Mutations in a minibinder against a nuclear transport factor 2 family protein

The target was a bacterial nuclear transport factor 2 family protein.

Target sequence: MADDVLIGFDIYRVAGGKIAEHWDGLVEETAPNPSGRTQLDGRTQPDPAVDTESSRRLAVEFFEVVLIGQDYEAIPRYTNGEDFTQHAADIADGAQKMQAFLQKLKDDGSPLVYERIHRTVAQNDFVLTQSEGSIDGQRHSFCELWRVQEGRIVELWDAISPLPADAKMAHPHGAF

Starting binder sequence: MKFKIKPYIHLLEDDEDGDLDIFFNGKVEDDDEDSPEKAVLLLLDNMTEEEIKEILDNLPNGEIKEL

This is the structural model for those sequences.
Amino acid sequence: MADDVLIGFDIYRVAGGKIAEHWDGLVEETAPNPSGRTQLDGRTQPDPAVDTESSRRLAVEFFEVVLIGQDYEAIPRYTNGEDFTQHAADIADGAQKMQAFLQKLKDDGSPLVYERIHRTVAQNDFVLTQSEGSIDGQRHSFCELWRVQEGRIVELWDAISPLPADAKMAHPHGAF
Amino acid sequence: MKFKIKPYIHLLEDDEDGDLDIFFNGKVEDDDEDSPEKAVLLLLDNMTEEEIKEILDNLPNGEIKEL
């Protein structure tokens, strides 16, 4: 590869003072997306005034209804419209742009298929979801970092990567 | 041993079992031995949970610090 910079999403569980689990998602760094955002810019500080469990519930409900259930018409109910801030490489800002992208993939017969959430990590207004699913029959790991504001999902970063050796493993990274 | 950590954001969450869940994102320089994931792994393997929380609580999000 000419450029070997990757974007990593990393999750650790520490038990008894030691790393008990580690999971990562790695994707290539891309040029800024159509709105000029990178995969890493945007808000970087959790807002301590925001309740973590409220944020987790909202993000998980959105995930289950919209992503697992493929009810893309529900997107406006959960999001802040044109002001939705998108960091995915190919999608511009705006909840309707995300909706159109997901719907087009489904209409073309190649939807993003989300199957189950394995874990979440949440603090205040940020919620990370780690999930498993498929694209065109190939198993994928999906990491999305969601930010919540005023009861709406307002910002999204992701790292979506194929799982290695699907024939050898039931899940990426063993026992999720 | 010194490590550079480049988290743009990190999340820290205590679960009900007393385990610490950590998320961070960042750039990974494709130097086989010095990736941020490997640097964090080496750091965590040599520290208690209290030490890990103290270090991560003192890192500003979006910055790199040498330890």

All structures and effects on binding were predicted by computation, and none was measured.

The first mutant carried the binder mutations V28->I, E37->Y and K53->I. V28 had paired its backbone with target L6 and packed against it. E37 had touched target H22 and made a backbone hydrogen bond to target Y12, near the acidic D10 and D24, while K53 had no steady contact. The modelled interaction became far weaker, and the starting design was kept. No reliable binding position emerged, leaving the cause unresolved.

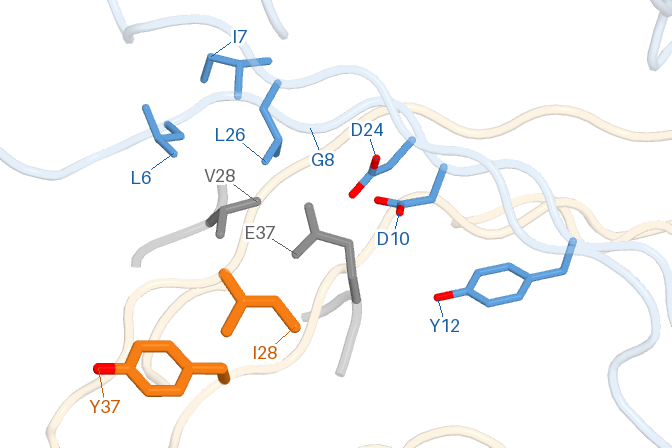
E37->Y and V28->I are overlaid on the starting pose near target L6, D10 and Y12, with old side chains gray, new ones orange and target residues blue. In every panel, a dashed line is a polar contact in that particular model; the text follows the consensus of the predictions, so the two can differ.

G26->Y and K27->E changed the binder's second strand. G26 had paired its backbone with target G8, and K27 had touched target V5 and L40 while forming a salt bridge with target E29. The pair was predicted to boost binding and was carried forward. Y26 kept the backbone pairing, packed against target G8 and D10, and hydrogen-bonded to D10. E27 touched target V5 and I7 but replaced the salt bridge with a like-charge pairing. The tyrosine probably outweighed that cost by covering surface a glycine could not reach, although neither mutation was tested alone.

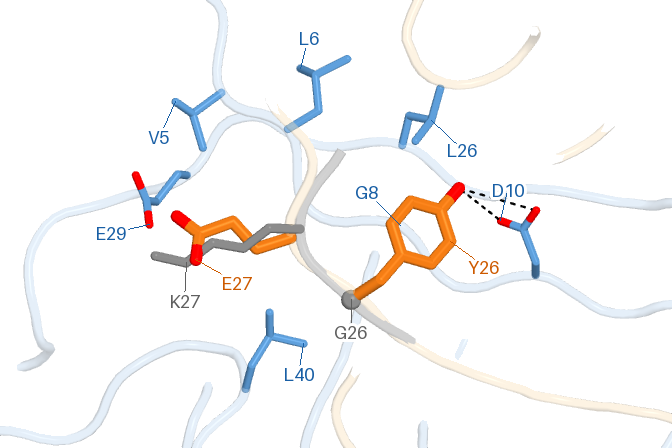
G26->Y and K27->E are shown with target V5, G8, D10 and E29.

I9->S was combined with D15->Q. I9 had rested against target T44 and F126, whereas D15 had only grazed target R13. Predicted binding fell sharply relative to the best design so far, and both mutations were dropped. The binder could not be placed with confidence, possibly because a small, polar serine could not replace isoleucine against the aromatic ring of target F126.

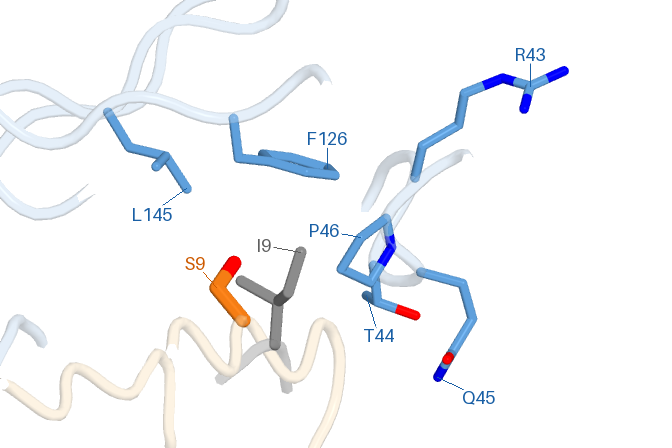
I9->S is shown with target T44, P46 and F126.

Another mutant brought together L11->G, L20->F and F23->Y. L11 had packed against target V121, Q123 and F126, and F23 against target F9, V121, L128 and L145. L20 had paired its backbone with target V14. The result was a much weaker modelled interaction, and the mutant was discarded. Its contacts were uncertain, but removing the L11 side chain and adding a hydroxyl among nonpolar residues could each have disturbed hydrophobic packing.

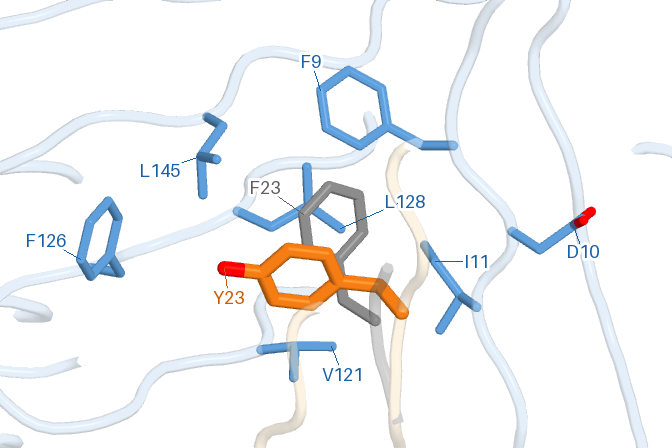
F23->Y is shown among target F9, V121, L128 and L145.

L11->D was tried alongside E49->R, at a helix position that had lightly touched target V14 and G17. These mutations were predicted to diminish binding greatly and were not kept. No dependable complex was obtained. Aspartate is costly to remove from water, so it probably suited the leucine's place against target V121 and F126 poorly.

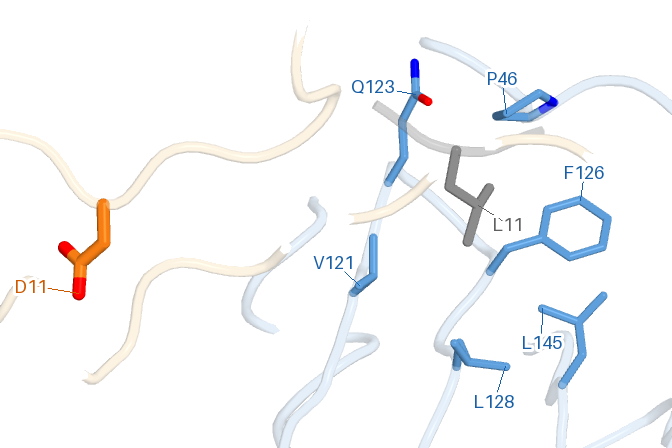
L11->D is overlaid on the earlier pose beside target V121, Q123 and F126.

Y26->P, E33->R and D45->H were tested together. Y26 had hydrogen-bonded to target G8 and D10, E33 had no lasting contact, and D45 had brushed target I19. The modelled interaction weakened greatly, so the best design so far stood. The binding geometry was unresolved. Proline lacks a backbone amide hydrogen and fits strands poorly, so it may have broken the pairing with target G8.

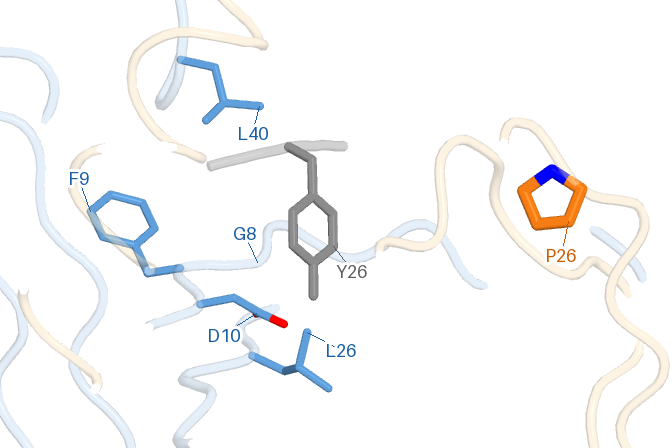
Y26->P is overlaid on the earlier pose beside target G8, F9 and D10.

The next mutant carried E13->M and L20->Q. E13 had formed a salt bridge with target R56 and a hydrogen bond to the backbone of target A122, despite lying near the target's acidic E53. L20 had paired with target V14. A large loss of predicted binding ruled the mutant out, and it had no well-defined placement. Methionine could not reproduce the salt bridge, a plausible cause that could not be separated from the loss of the leucine.

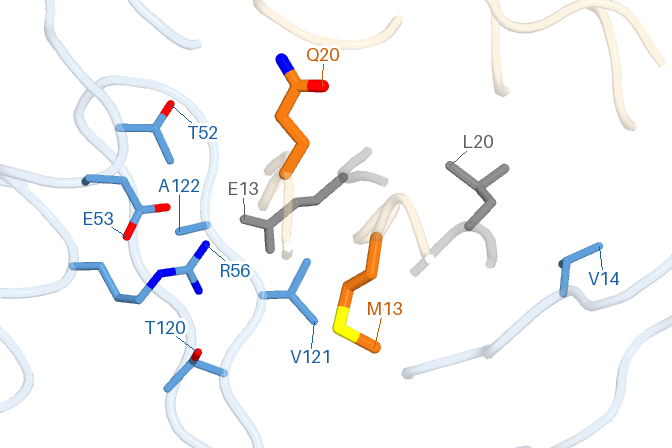
E13->M and L20->Q are overlaid on the earlier pose near target V14, E53, R56 and A122.

I22->L was paired with D30->L. I22 had packed against target Y12 and paired with its backbone, while D30 had made marginal contact with target D4. The mutations were predicted to diminish binding severely and were set aside. No trustworthy contacts were available to explain this. Leucine favors strands less than isoleucine does, and may also have suited the loop at position 30 poorly.

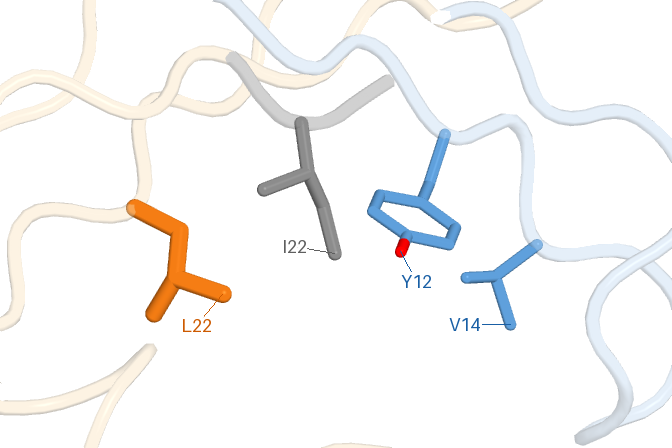
I22->L is overlaid on the earlier pose beside target Y12 and V14.

Y8->F and F23->N altered aromatic residues of the binder. Y8 had leaned on target L40, and F23 had occupied the patch formed by target F9, V121, L128 and L145. The modelled interaction was much weaker, and neither mutation was retained. The binder's position became uncertain. A small, polar asparagine on that nonpolar patch seemed the likelier cause, though loss of the tyrosine hydroxyl could have contributed.

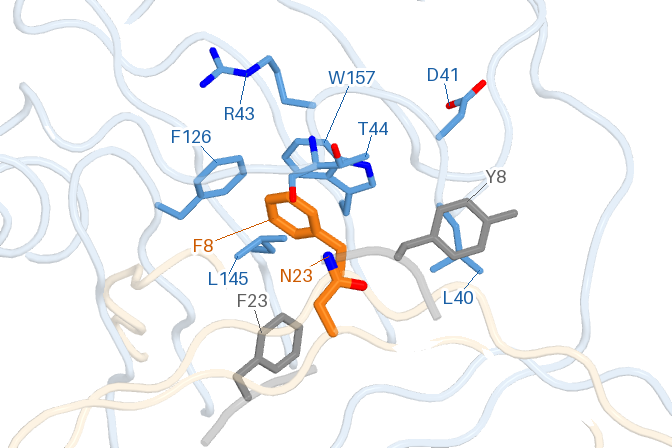
F23->N and Y8->F are overlaid on the earlier pose with target L40, F126 and L145.

L12->Y, E37->Y and K65->V followed. L12 had made a backbone hydrogen bond to target Q123, E37 by now only skimmed target D24 and L26, and K65 had no steady contact. The modelled interaction grew stronger, and this mutant became the best design so far. Binder Y12 kept the bond to Q123, V65 still had no regular partner, and Y37 packed against target H22, although binder L44 lost contact with target Y12. Replacing a carboxylate near an acidic surface with an aromatic ring may have helped. However, E37->Y had also been in the first mutant, so the accompanying mutations evidently mattered.

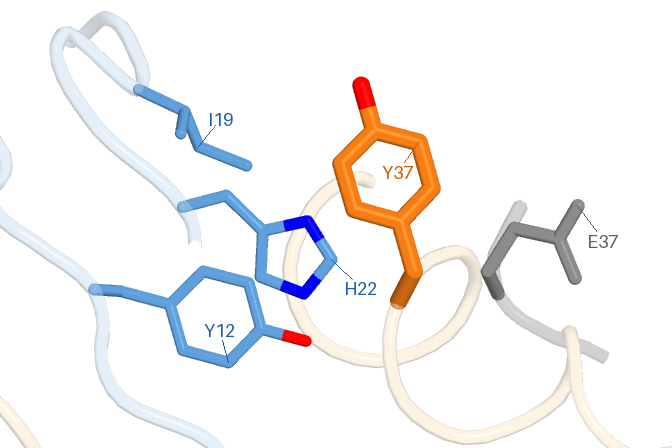
E37->Y is shown near target Y12, I19 and H22, with the old binder overlaid on the new pose.

On this background, L11->M was combined with E29->L. L11 had touched target Q123 and F126, and binder E29 had lain near the like-charged target D3. Predicted binding declined, and the pair was dropped. M11 reached further, adding target V121, V127, L128 and L145, while L29 made no steady contact. Binder D30 lost a backbone pairing with target D4, and binder L44 exchanged target I19 for target Y12. Loosening at the end of the strand may have outweighed the methionine's broader packing.

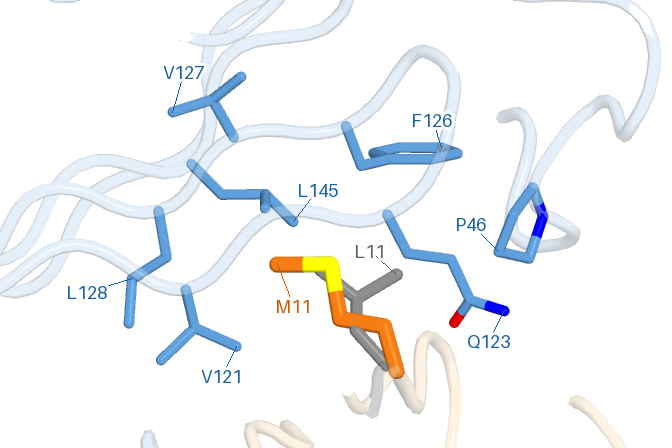
L11->M is shown with target V121, F126, L128 and L145.

Y8->I and Y12->N both lay in the binder's first strand, where Y8 had rested on target L40 and Y12 had made a backbone hydrogen bond to target Q123. The modelled interaction was far weaker, leaving the best design so far unchanged. No reliable arrangement was found to show why. Isoleucine may have fallen short of target L40, or asparagine, a poor strand former, may have unsettled the backbone.

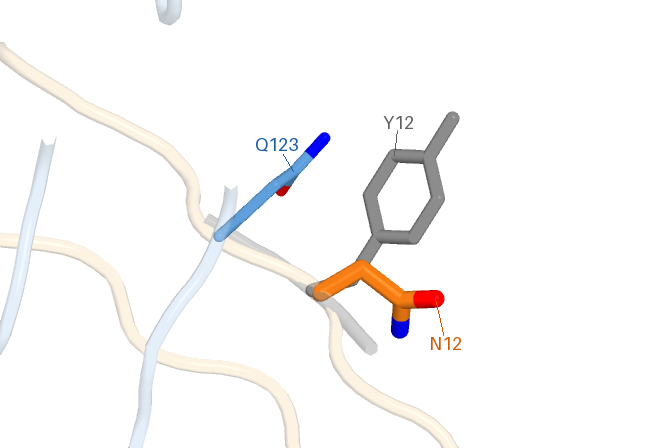
Y12->N is shown beside target Q123.

F23->L and N61->D were introduced together. F23 had covered target F9, V121, L128 and L145, and N61 had packed against and hydrogen-bonded to target T44. They were predicted to diminish binding strongly and were rejected. L23 stayed on the patch but no longer reached L145, D61 lost hold of T44, and binder F24 stopped packing against target D10. Incomplete filling of the patch and release of the loop were both plausible causes.

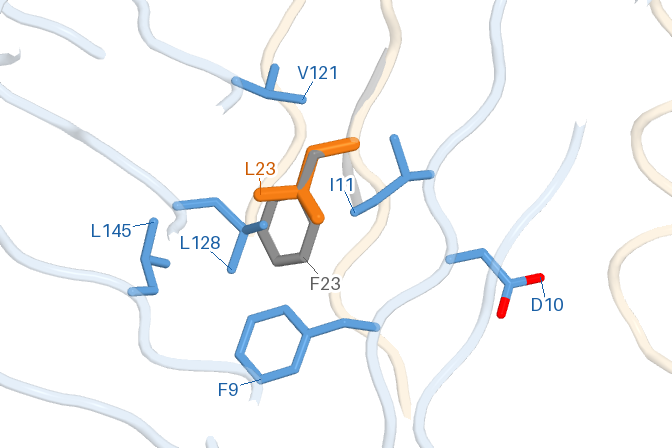
F23->L is shown among target F9, V121, L128 and L145.

D21->P, V28->S and E29->K altered the second strand. D21 had touched target V121, V28 had paired with and packed against target L6, and binder E29 had sat near target D3. Predicted binding dropped steeply, and the mutant was discarded. Its contacts could not be assigned, but proline may have distorted the strand, and serine may have loosened its far end.

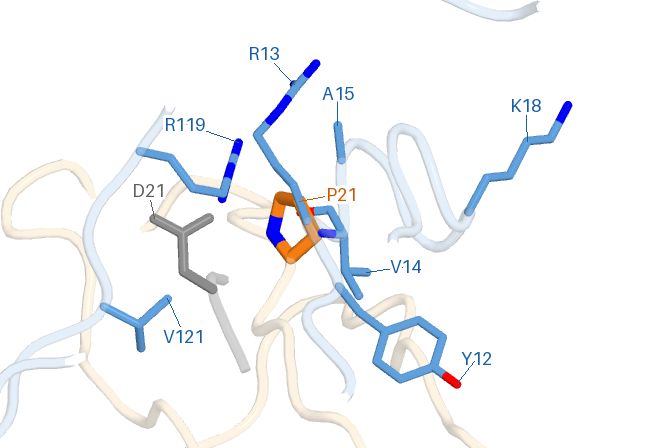
D21->P is overlaid on the earlier pose near target Y12, R13, V14 and V121.

L11->V came with N25->D and N61->D. L11 had contacted target Q123 and F126, N25 had lain against target F9 and L40, and N61 had hydrogen-bonded to target T44. The modelled interaction became much weaker, and none of the mutations was kept. The complex was poorly defined. A shorter side chain at position 11, a charge against nonpolar residues at 25, or loss of the T44 bond could each have contributed.

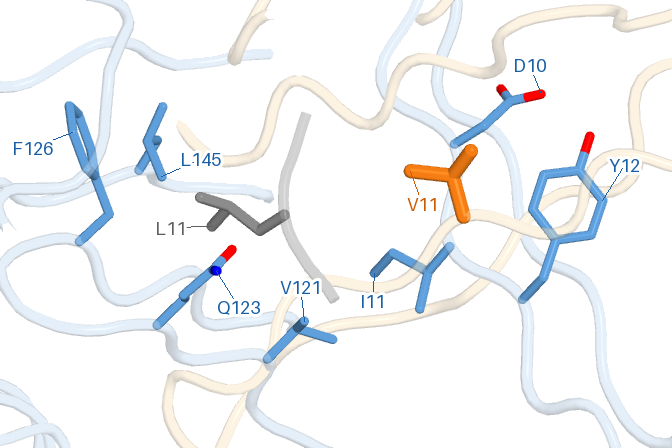
L11->V is overlaid on the earlier pose beside target V121, Q123 and F126.

H10->A and L41->Q replaced a strand residue that had grazed target Q123 and a helix residue that had packed against target I19. The pair was predicted to boost binding and was retained. A10 only brushed target P46 and Q123, and Q41 kept just a light contact with I19. Binder Y37 gained a backbone hydrogen bond to target Y12, while F24 and V28 stopped packing against target D10 and L6, respectively. These contacts did not clearly explain the gain, although the helix may have settled more favorably.

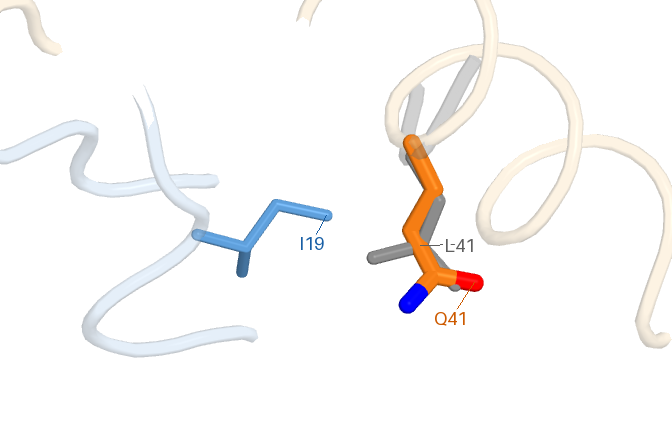
L41->Q is shown beside target I19.

This last mutant was the best design overall, with a confidently modelled interface and far stronger predicted binding than the start. It carried H10->A, L12->Y, G26->Y, K27->E, E37->Y, L41->Q and K65->V.

Final binder sequence: MKFKIKPYIALYEDDEDGDLDIFFNYEVEDDDEDSPYKAVQLLLDNMTEEEIKEILDNLPNGEIVEL

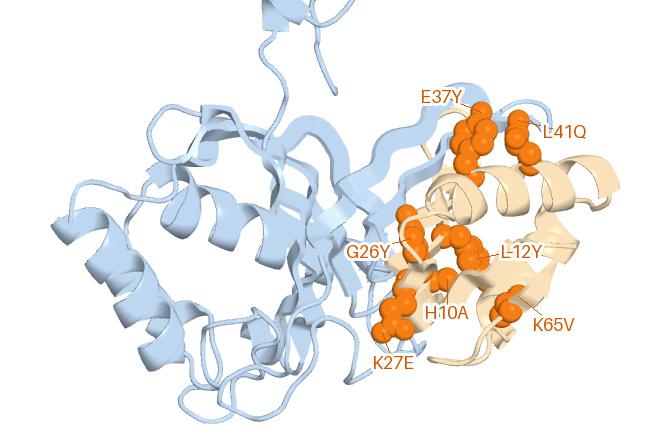
The final complex is shown with the target pale blue, the binder pale orange and the side chains that differ from the start as orange spheres.

Overall, the predictions favored a binder strand whose positions 20, 22, 24, 26 and 28 paired with the backbone of target V14, Y12, D10, G8 and L6. Beside it, they favored sizable nonpolar side chains, binder I9, L11 and F23, on the surface formed by target F9, V121, F126, L128 and L145. The preferred design also had a tyrosine at 26 against target D10, acidic residues at 13 and 19 opposite target R56 and R13, and a neutral amide at 61 for target T44. Binder Y37, V40 and L44 covered the area around target Y12 and I19. The predictions disfavored mutants with proline in the pairing strand, smaller or more polar residues at 9, 11 or 23, loss of the glutamate at 13, or aspartate at 61. Because every mutant combined mutations, these preferences at single positions remained inferences.